# Editing a minibinder against a phage domain protein

The target was a conserved phage C-terminal domain-containing protein.

Target sequence: MNSEQSTDRNQEACTQIITHLNAKTGRRYNPKAISTRKLLNARLQEGYQVEDFIKVIDTKVSHWLNDEKYNMYLRPGTLFGAKFDNYINENVSNSDKRNGSCSDEEVWYE

Starting binder sequence: SILDILEKADSEEAFDIFIALMDAIDRSEDLSSEEISEIIRILKALGEKNPEVRPMADEYIDVLSSDD

All structures and binding effects described here were computed, not measured.

## 1. P55A/V63A/L64M

The first variant changed the binder's fourth helix. V63 rested against target S35 and L39, L64 grazed target K38, and P55 had no stable contact.

Predicted binding was reduced, so the starting design stayed. A63 only brushed target K38, while A55 and M64 made no lasting contact. Shrinking the valine probably cost useful packing, even though binder D26 gained a backbone hydrogen bond with target N30.

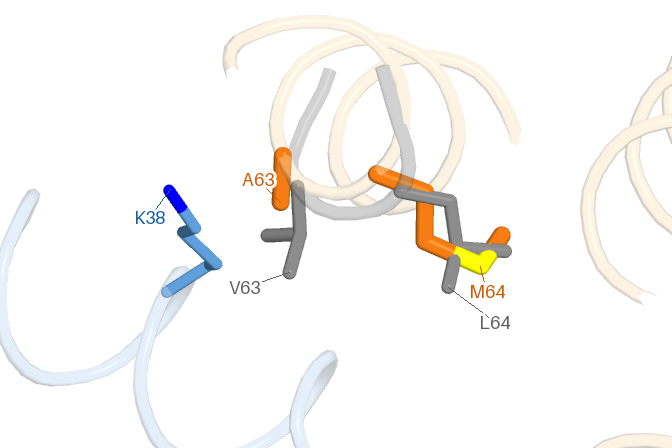
V63A/L64M near target K38, with the old binder laid onto the new pose, old side chains in gray, new ones in orange and target residues in blue. Only one of the repeated predictions is pictured each time, with dashes for its possible hydrogen bonds; the description keeps to bonds found in a majority of the models.

## 2. E29K/L31H

In the loop after the binder's second helix, E29 hydrogen-bonded to target N30, lay against K32 and bonded through its backbone to R37. Binder L31 leaned on target I34.

The pair was predicted to be harmful and was dropped. The binder could no longer be placed reliably. Lysine may have been repelled by target K32 and R37, and polar histidine may have suited I34 less well than leucine.

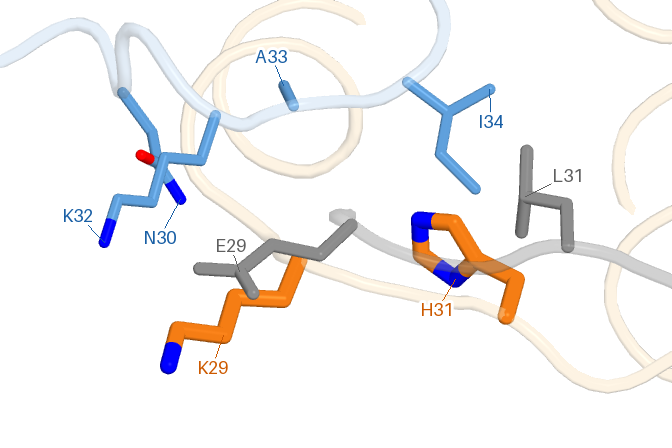
E29K/L31H with target N30, K32, A33 and I34.

## 3. F15V/R27G

Both edits fell in the binder's second helix, where F15 contacted target M72 and the backbone of R27 hydrogen-bonded to target N30.

Predicted binding was essentially unchanged, and the starting design remained. V15 lost touch with M72, and G27 only skimmed target N30 and A33. Neither large side chain seemed essential.

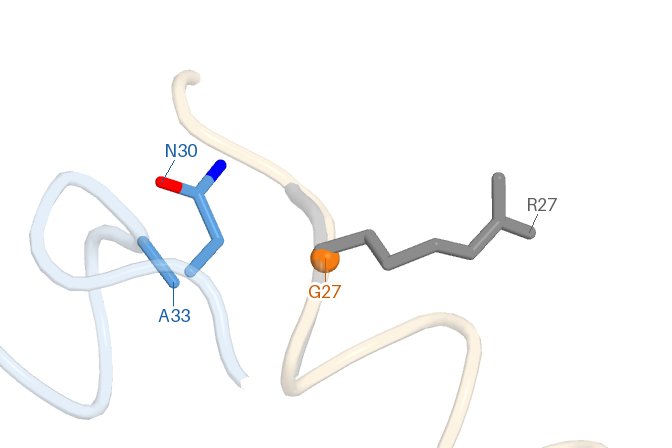
R27G beside target N30 and A33.

## 4. D26I/E59A/Y60F

Binder D26, in the second helix, sat against target Y29 and formed a salt bridge with R75. In the fourth helix, E59 hydrogen-bonded to the backbone of target A82, and Y60 covered target R75 and G77.

Predicted affinity decreased sharply, and the variant, which had no dependable binding arrangement, was discarded. Isoleucine cannot pair with arginine's charge, making the salt bridge a plausible cause, but the other edits also removed hydrogen-bonding groups.

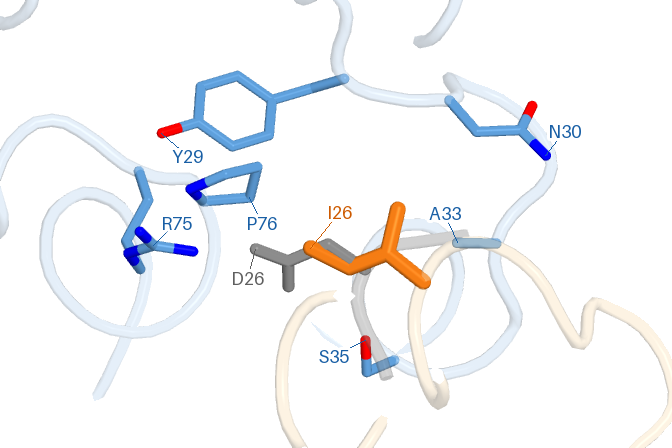
D26I among target Y29, N30, R75 and P76, with the variant laid onto the earlier design's pose.

## 5. F15Y/D26N

This variant added a hydroxyl to binder F15, the neighbor of target M72, and neutralized binder D26, the partner of target Y29 and R75.

The combination was predicted to be severely damaging and was not kept. Its position on the target was uncertain. Asparagine has nearly the shape of aspartate, so the two variants at position 26 suggested that negative charge mattered, although F15Y could have contributed.

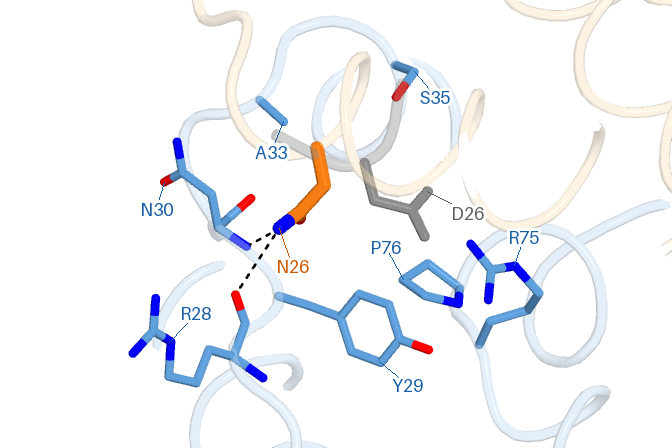
D26N with target residues including Y29, N30 and R75.

## 6. F15M/I19L/S66A

Binder F15 lay against target M72, which I19, a helical turn away, only grazed. In the binder's tail, S66 lightly touched target K38.

Together the edits were predicted to be harmless, but they brought no gain and were not adopted. M15 and L19 both nestled against M72, while A66 had no persistent contact. The flexible target methionine apparently accepted different hydrophobic neighbors.

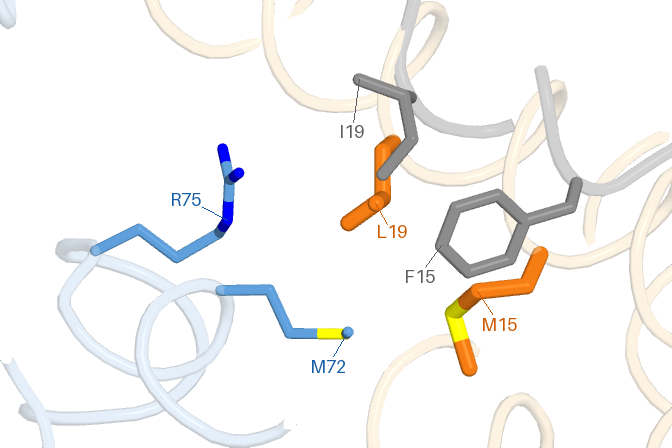
F15M/I19L near target M72 and R75.

## 7. S28M/E29G/M56W

In the binder's loop, S28 shared a backbone hydrogen bond with target I34, and E29 engaged target N30, K32 and R37. M56, in the fourth helix, fitted against target Y73 and T78.

Predicted binding was greatly reduced, and the edits were set aside. No trustworthy complex emerged. Tryptophan may have been too bulky for its site, while glycine removed the glutamate side chain and could have loosened the loop.

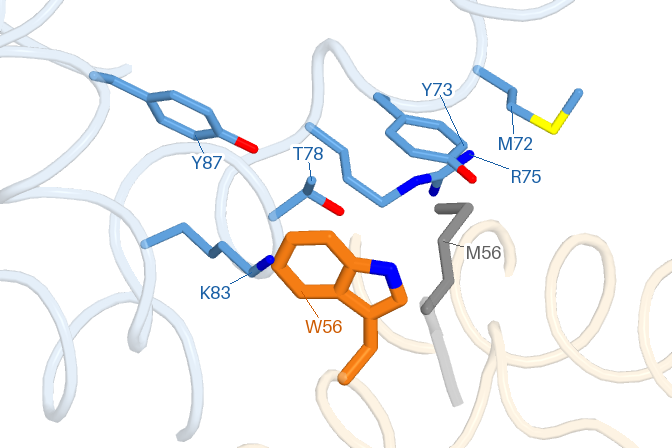
M56W with target residues including M72, Y73 and T78.

## 8. M22F/R27Y/E29Y

Aromatic rings replaced binder M22, which lay along target R75 from the second helix, and binder R27 and E29, which both hydrogen-bonded to target N30.

This was predicted to be very harmful, leaving the starting design in place. New contacts could not be assigned with confidence. The rings may have crowded the interface, and the loop had again lost its acid near positively charged target residues.

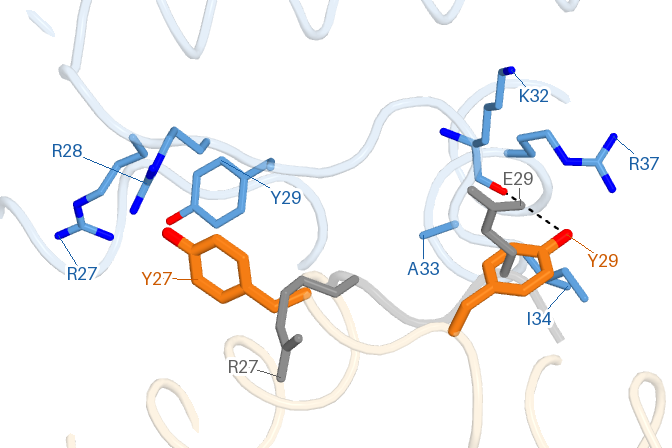
Binder edits R27Y/E29Y near target R28, Y29, K32 and R37.

## 9. L31F/E59R/V63S

Binder L31 touched target I34, E59 bonded to the backbone of target A82, and V63 met target S35 and L39.

Predicted affinity decreased steeply, and the variant was rejected. Without a reliable placement, the contacts offered no explanation. Serine, like alanine earlier, may have given L39 too little hydrophobic surface, but the larger ring or the charge reversal could also have been responsible.

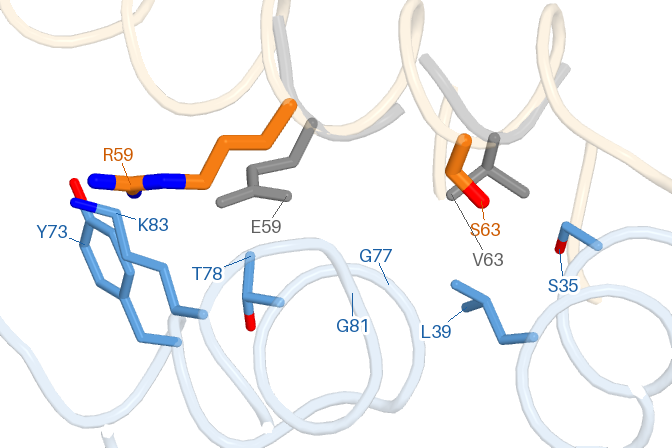
E59R/V63S near target S35, L39, G77 and T78, with the variant laid onto the earlier design's pose.

## 10. E52D/M56I/E59A

Along the binder's fourth helix, E52 brushed target Y73, M56 rested on target Y73 and T78, and E59 reached the backbone of target A82.

Predicted binding was greatly improved, and this became the best design so far. I56 kept the methionine's partners and added target M72. D52 lightly touched target K69, M72 and Y73, and A59 traded the hydrogen bond for a glancing contact with target G77 and T78. Compact, branched isoleucine may have fitted this largely hydrophobic patch better, though no edit was tested alone. The bond to A82 appeared dispensable, shifting suspicion in variant 4 toward D26I and Y60F.

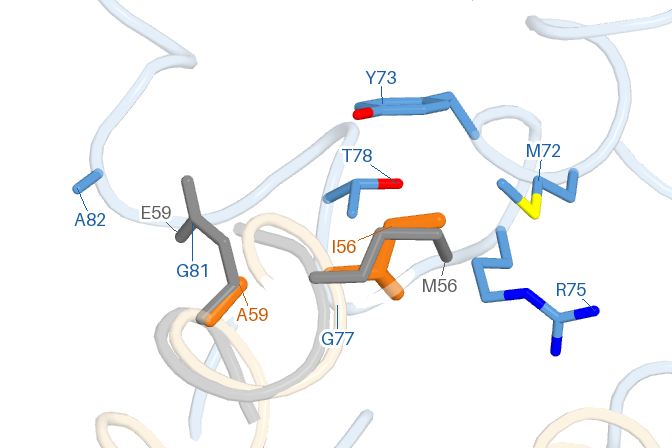
M56I/E59A with target M72, Y73, G77, T78 and A82.

## 11. I19L/S28A/D68N

On this new background, binder I19 grazed target M72, S28 bonded backbone to backbone with target I34, and the terminal D68 skimmed target K38.

The edits were predicted to be advantageous, and all were carried forward. A28 preserved the backbone bond, which needs no serine hydroxyl. N68 still skimmed K38, and L19 had no consistent partner. These contacts did not explain the gain.

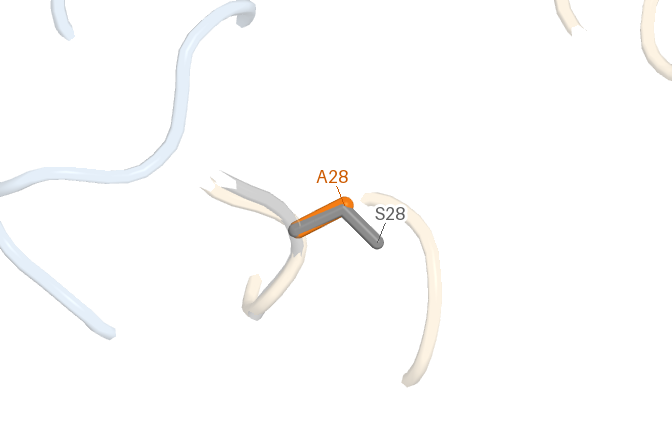
S28A, with no target residue close enough to be drawn.

## 12. R27Q/I42V

Binder R27 now hydrogen-bonded to the backbone of target R28 and, through its own backbone, to target N30. I42, in the binder's third helix, had no regular target contact.

Predicted affinity stayed about level, so neither edit was retained. Q27 reproduced arginine's bonds and V42 remained out of contact. Glutamine can also donate hydrogen bonds, which probably made the positive charge unnecessary.

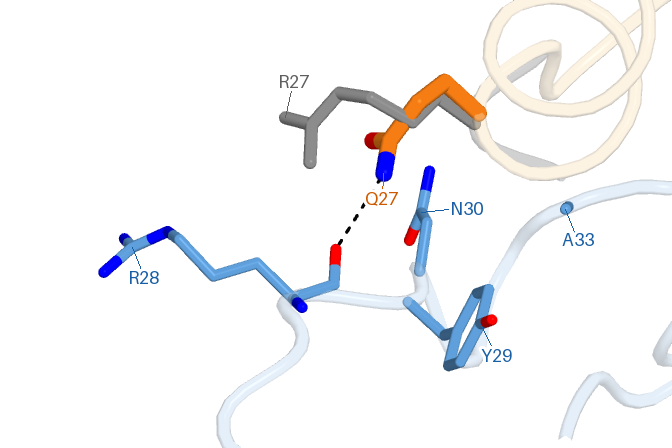
R27Q beside target R28, Y29, N30 and A33.

## 13. D10N/R27Q/S65A

The same edit to binder R27, the partner of target R28 and N30, came with changes to D10 in a binder loop and S65 in the fourth helix. Neither of those engaged the target.

The set was predicted to be tolerated without benefit, and the best design so far stood. Q27 again maintained the bonds, while N10 and A65 added no contact, consistent with a largely unaltered interface.

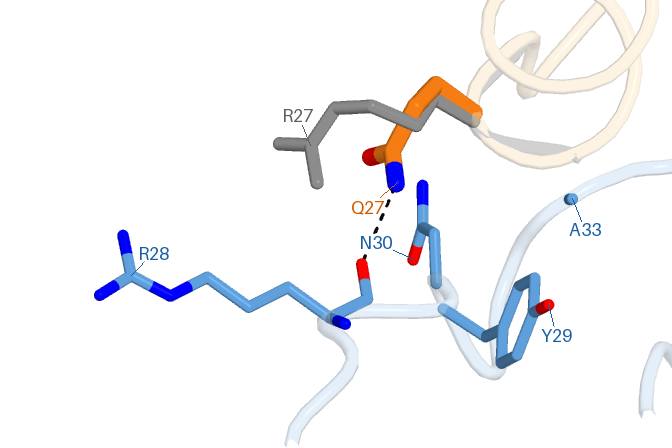
R27Q and the target residues R28, Y29, N30 and A33.

## 14. I25S/I56F/D67Y

Binder I25, in the second helix, lightly contacted target A33 and S35. I56 sat against target M72, Y73 and T78, while D67 in the tail had no stable partner.

Predicted binding was strongly reduced, and the variant was dropped with its placement unresolved. Phenylalanine echoed the earlier tryptophan, suggesting that position 56 lacked room for a ring. Serine at position 25 might also have weakened the binder's own hydrophobic packing.

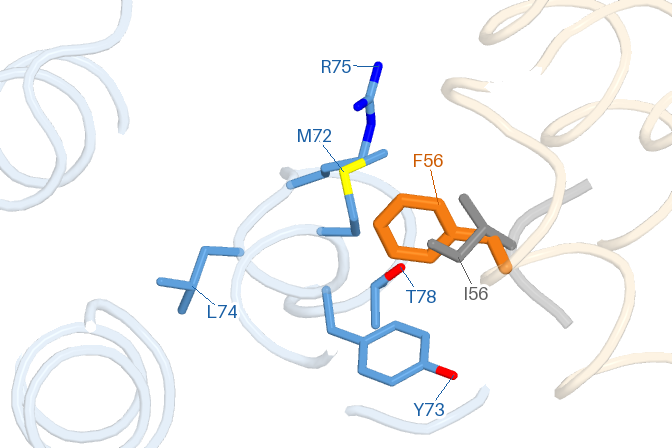
I56F among target M72, Y73, L74, R75 and T78.

## 15. E12K/R27Q

Binder E12, in the second helix, made no lasting target contact. Its charge reversal was paired with glutamine in place of binder R27, still bonded to target R28 and N30.

Predicted affinity increased, and both edits entered the best design so far. Q27 held the same bonds and K12 gained no contact, so the interface gave no direct explanation. Since variants with R27Q had twice made little difference, E12K was the likelier contributor, perhaps through charge balance or helix stability.

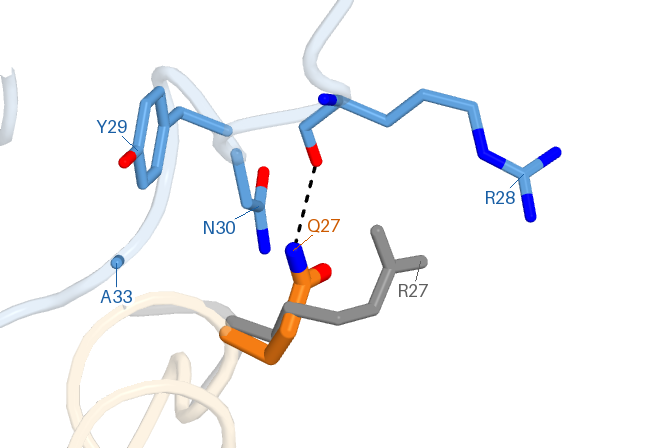
R27Q facing target R28, Y29, N30 and A33.

## 16. E29I/Y60F

Binder E29 hydrogen-bonded to target N30 and leaned on K32. Binder Y60 lay over target R75 and G77 and by now also hydrogen-bonded to the G77 backbone.

The pair was predicted to be highly damaging and was not kept. I29 only brushed target N30, K32, A33, I34 and R37. F60 lost the hydrogen bond and the R75 contact, settling against target S35, L39 and G77.

Elsewhere, binder F15, L19 and A59 gained packing with target Y73, M72 and A82, respectively. Binder Q27 lost its bond to target N30, and P55 and I56 parted from target Y73 and M72. Removing the polar anchors seemed to have shifted the binder into a poorer fit.

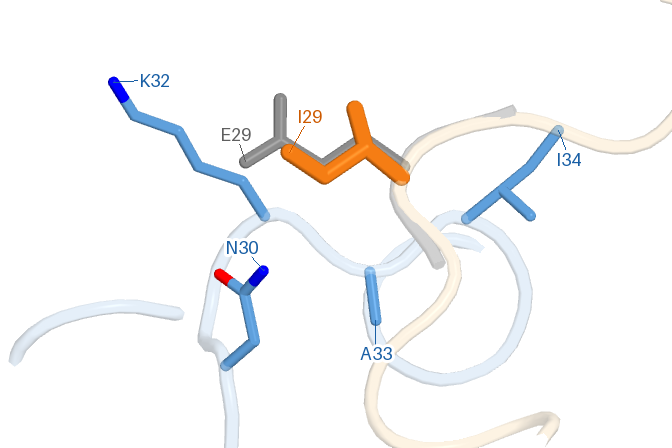
E29I near target N30, K32, A33 and I34.

## The final design

Variant 15 was the best overall, with predicted binding greatly improved over the start. It carried E12K/I19L/R27Q/S28A/E52D/M56I/E59A/D68N.

Final binder sequence: SILDILEKADSKEAFDIFLALMDAIDQAEDLSSEEISEIIRILKALGEKNPDVRPIADAYIDVLSSDN

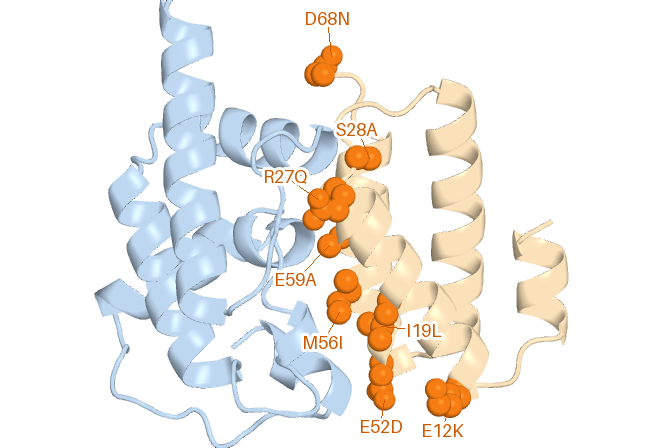
The whole final complex, with the target in pale blue, the binder in pale orange and side chains that differ from the start as orange spheres.

## What this target wants from a binder

The predictions favored surrounding target R75 with acids and packing partners: binder D23 and D26 supplied salt bridges, while M22 and Y60 lay against it. They also favored glutamate at binder position 29, beside target N30 and K32, and tyrosine at 60, able to bond to the target's G77 backbone. Binder positions 25, 27 and 28 used their backbones to hold target S35, N30 and I34, with glutamine suiting 27 and alanine suiting 28.

For hydrophobic contacts, the predictions favored moderately sized aliphatic side chains: binder I56 against target M72, Y73 and T78, binder L31 against target I34, and binder V63 against target S35, K38 and L39. Binder position 15 was more forgiving, accepting phenylalanine, valine or methionine.

The changes to avoid in the binder were losing the acid at 26 or 29, placing an aromatic ring at 31 or 56, removing the Y60 hydroxyl and shrinking V63. Each came with other edits, so these are recurring patterns in predicted binding rather than isolated effects.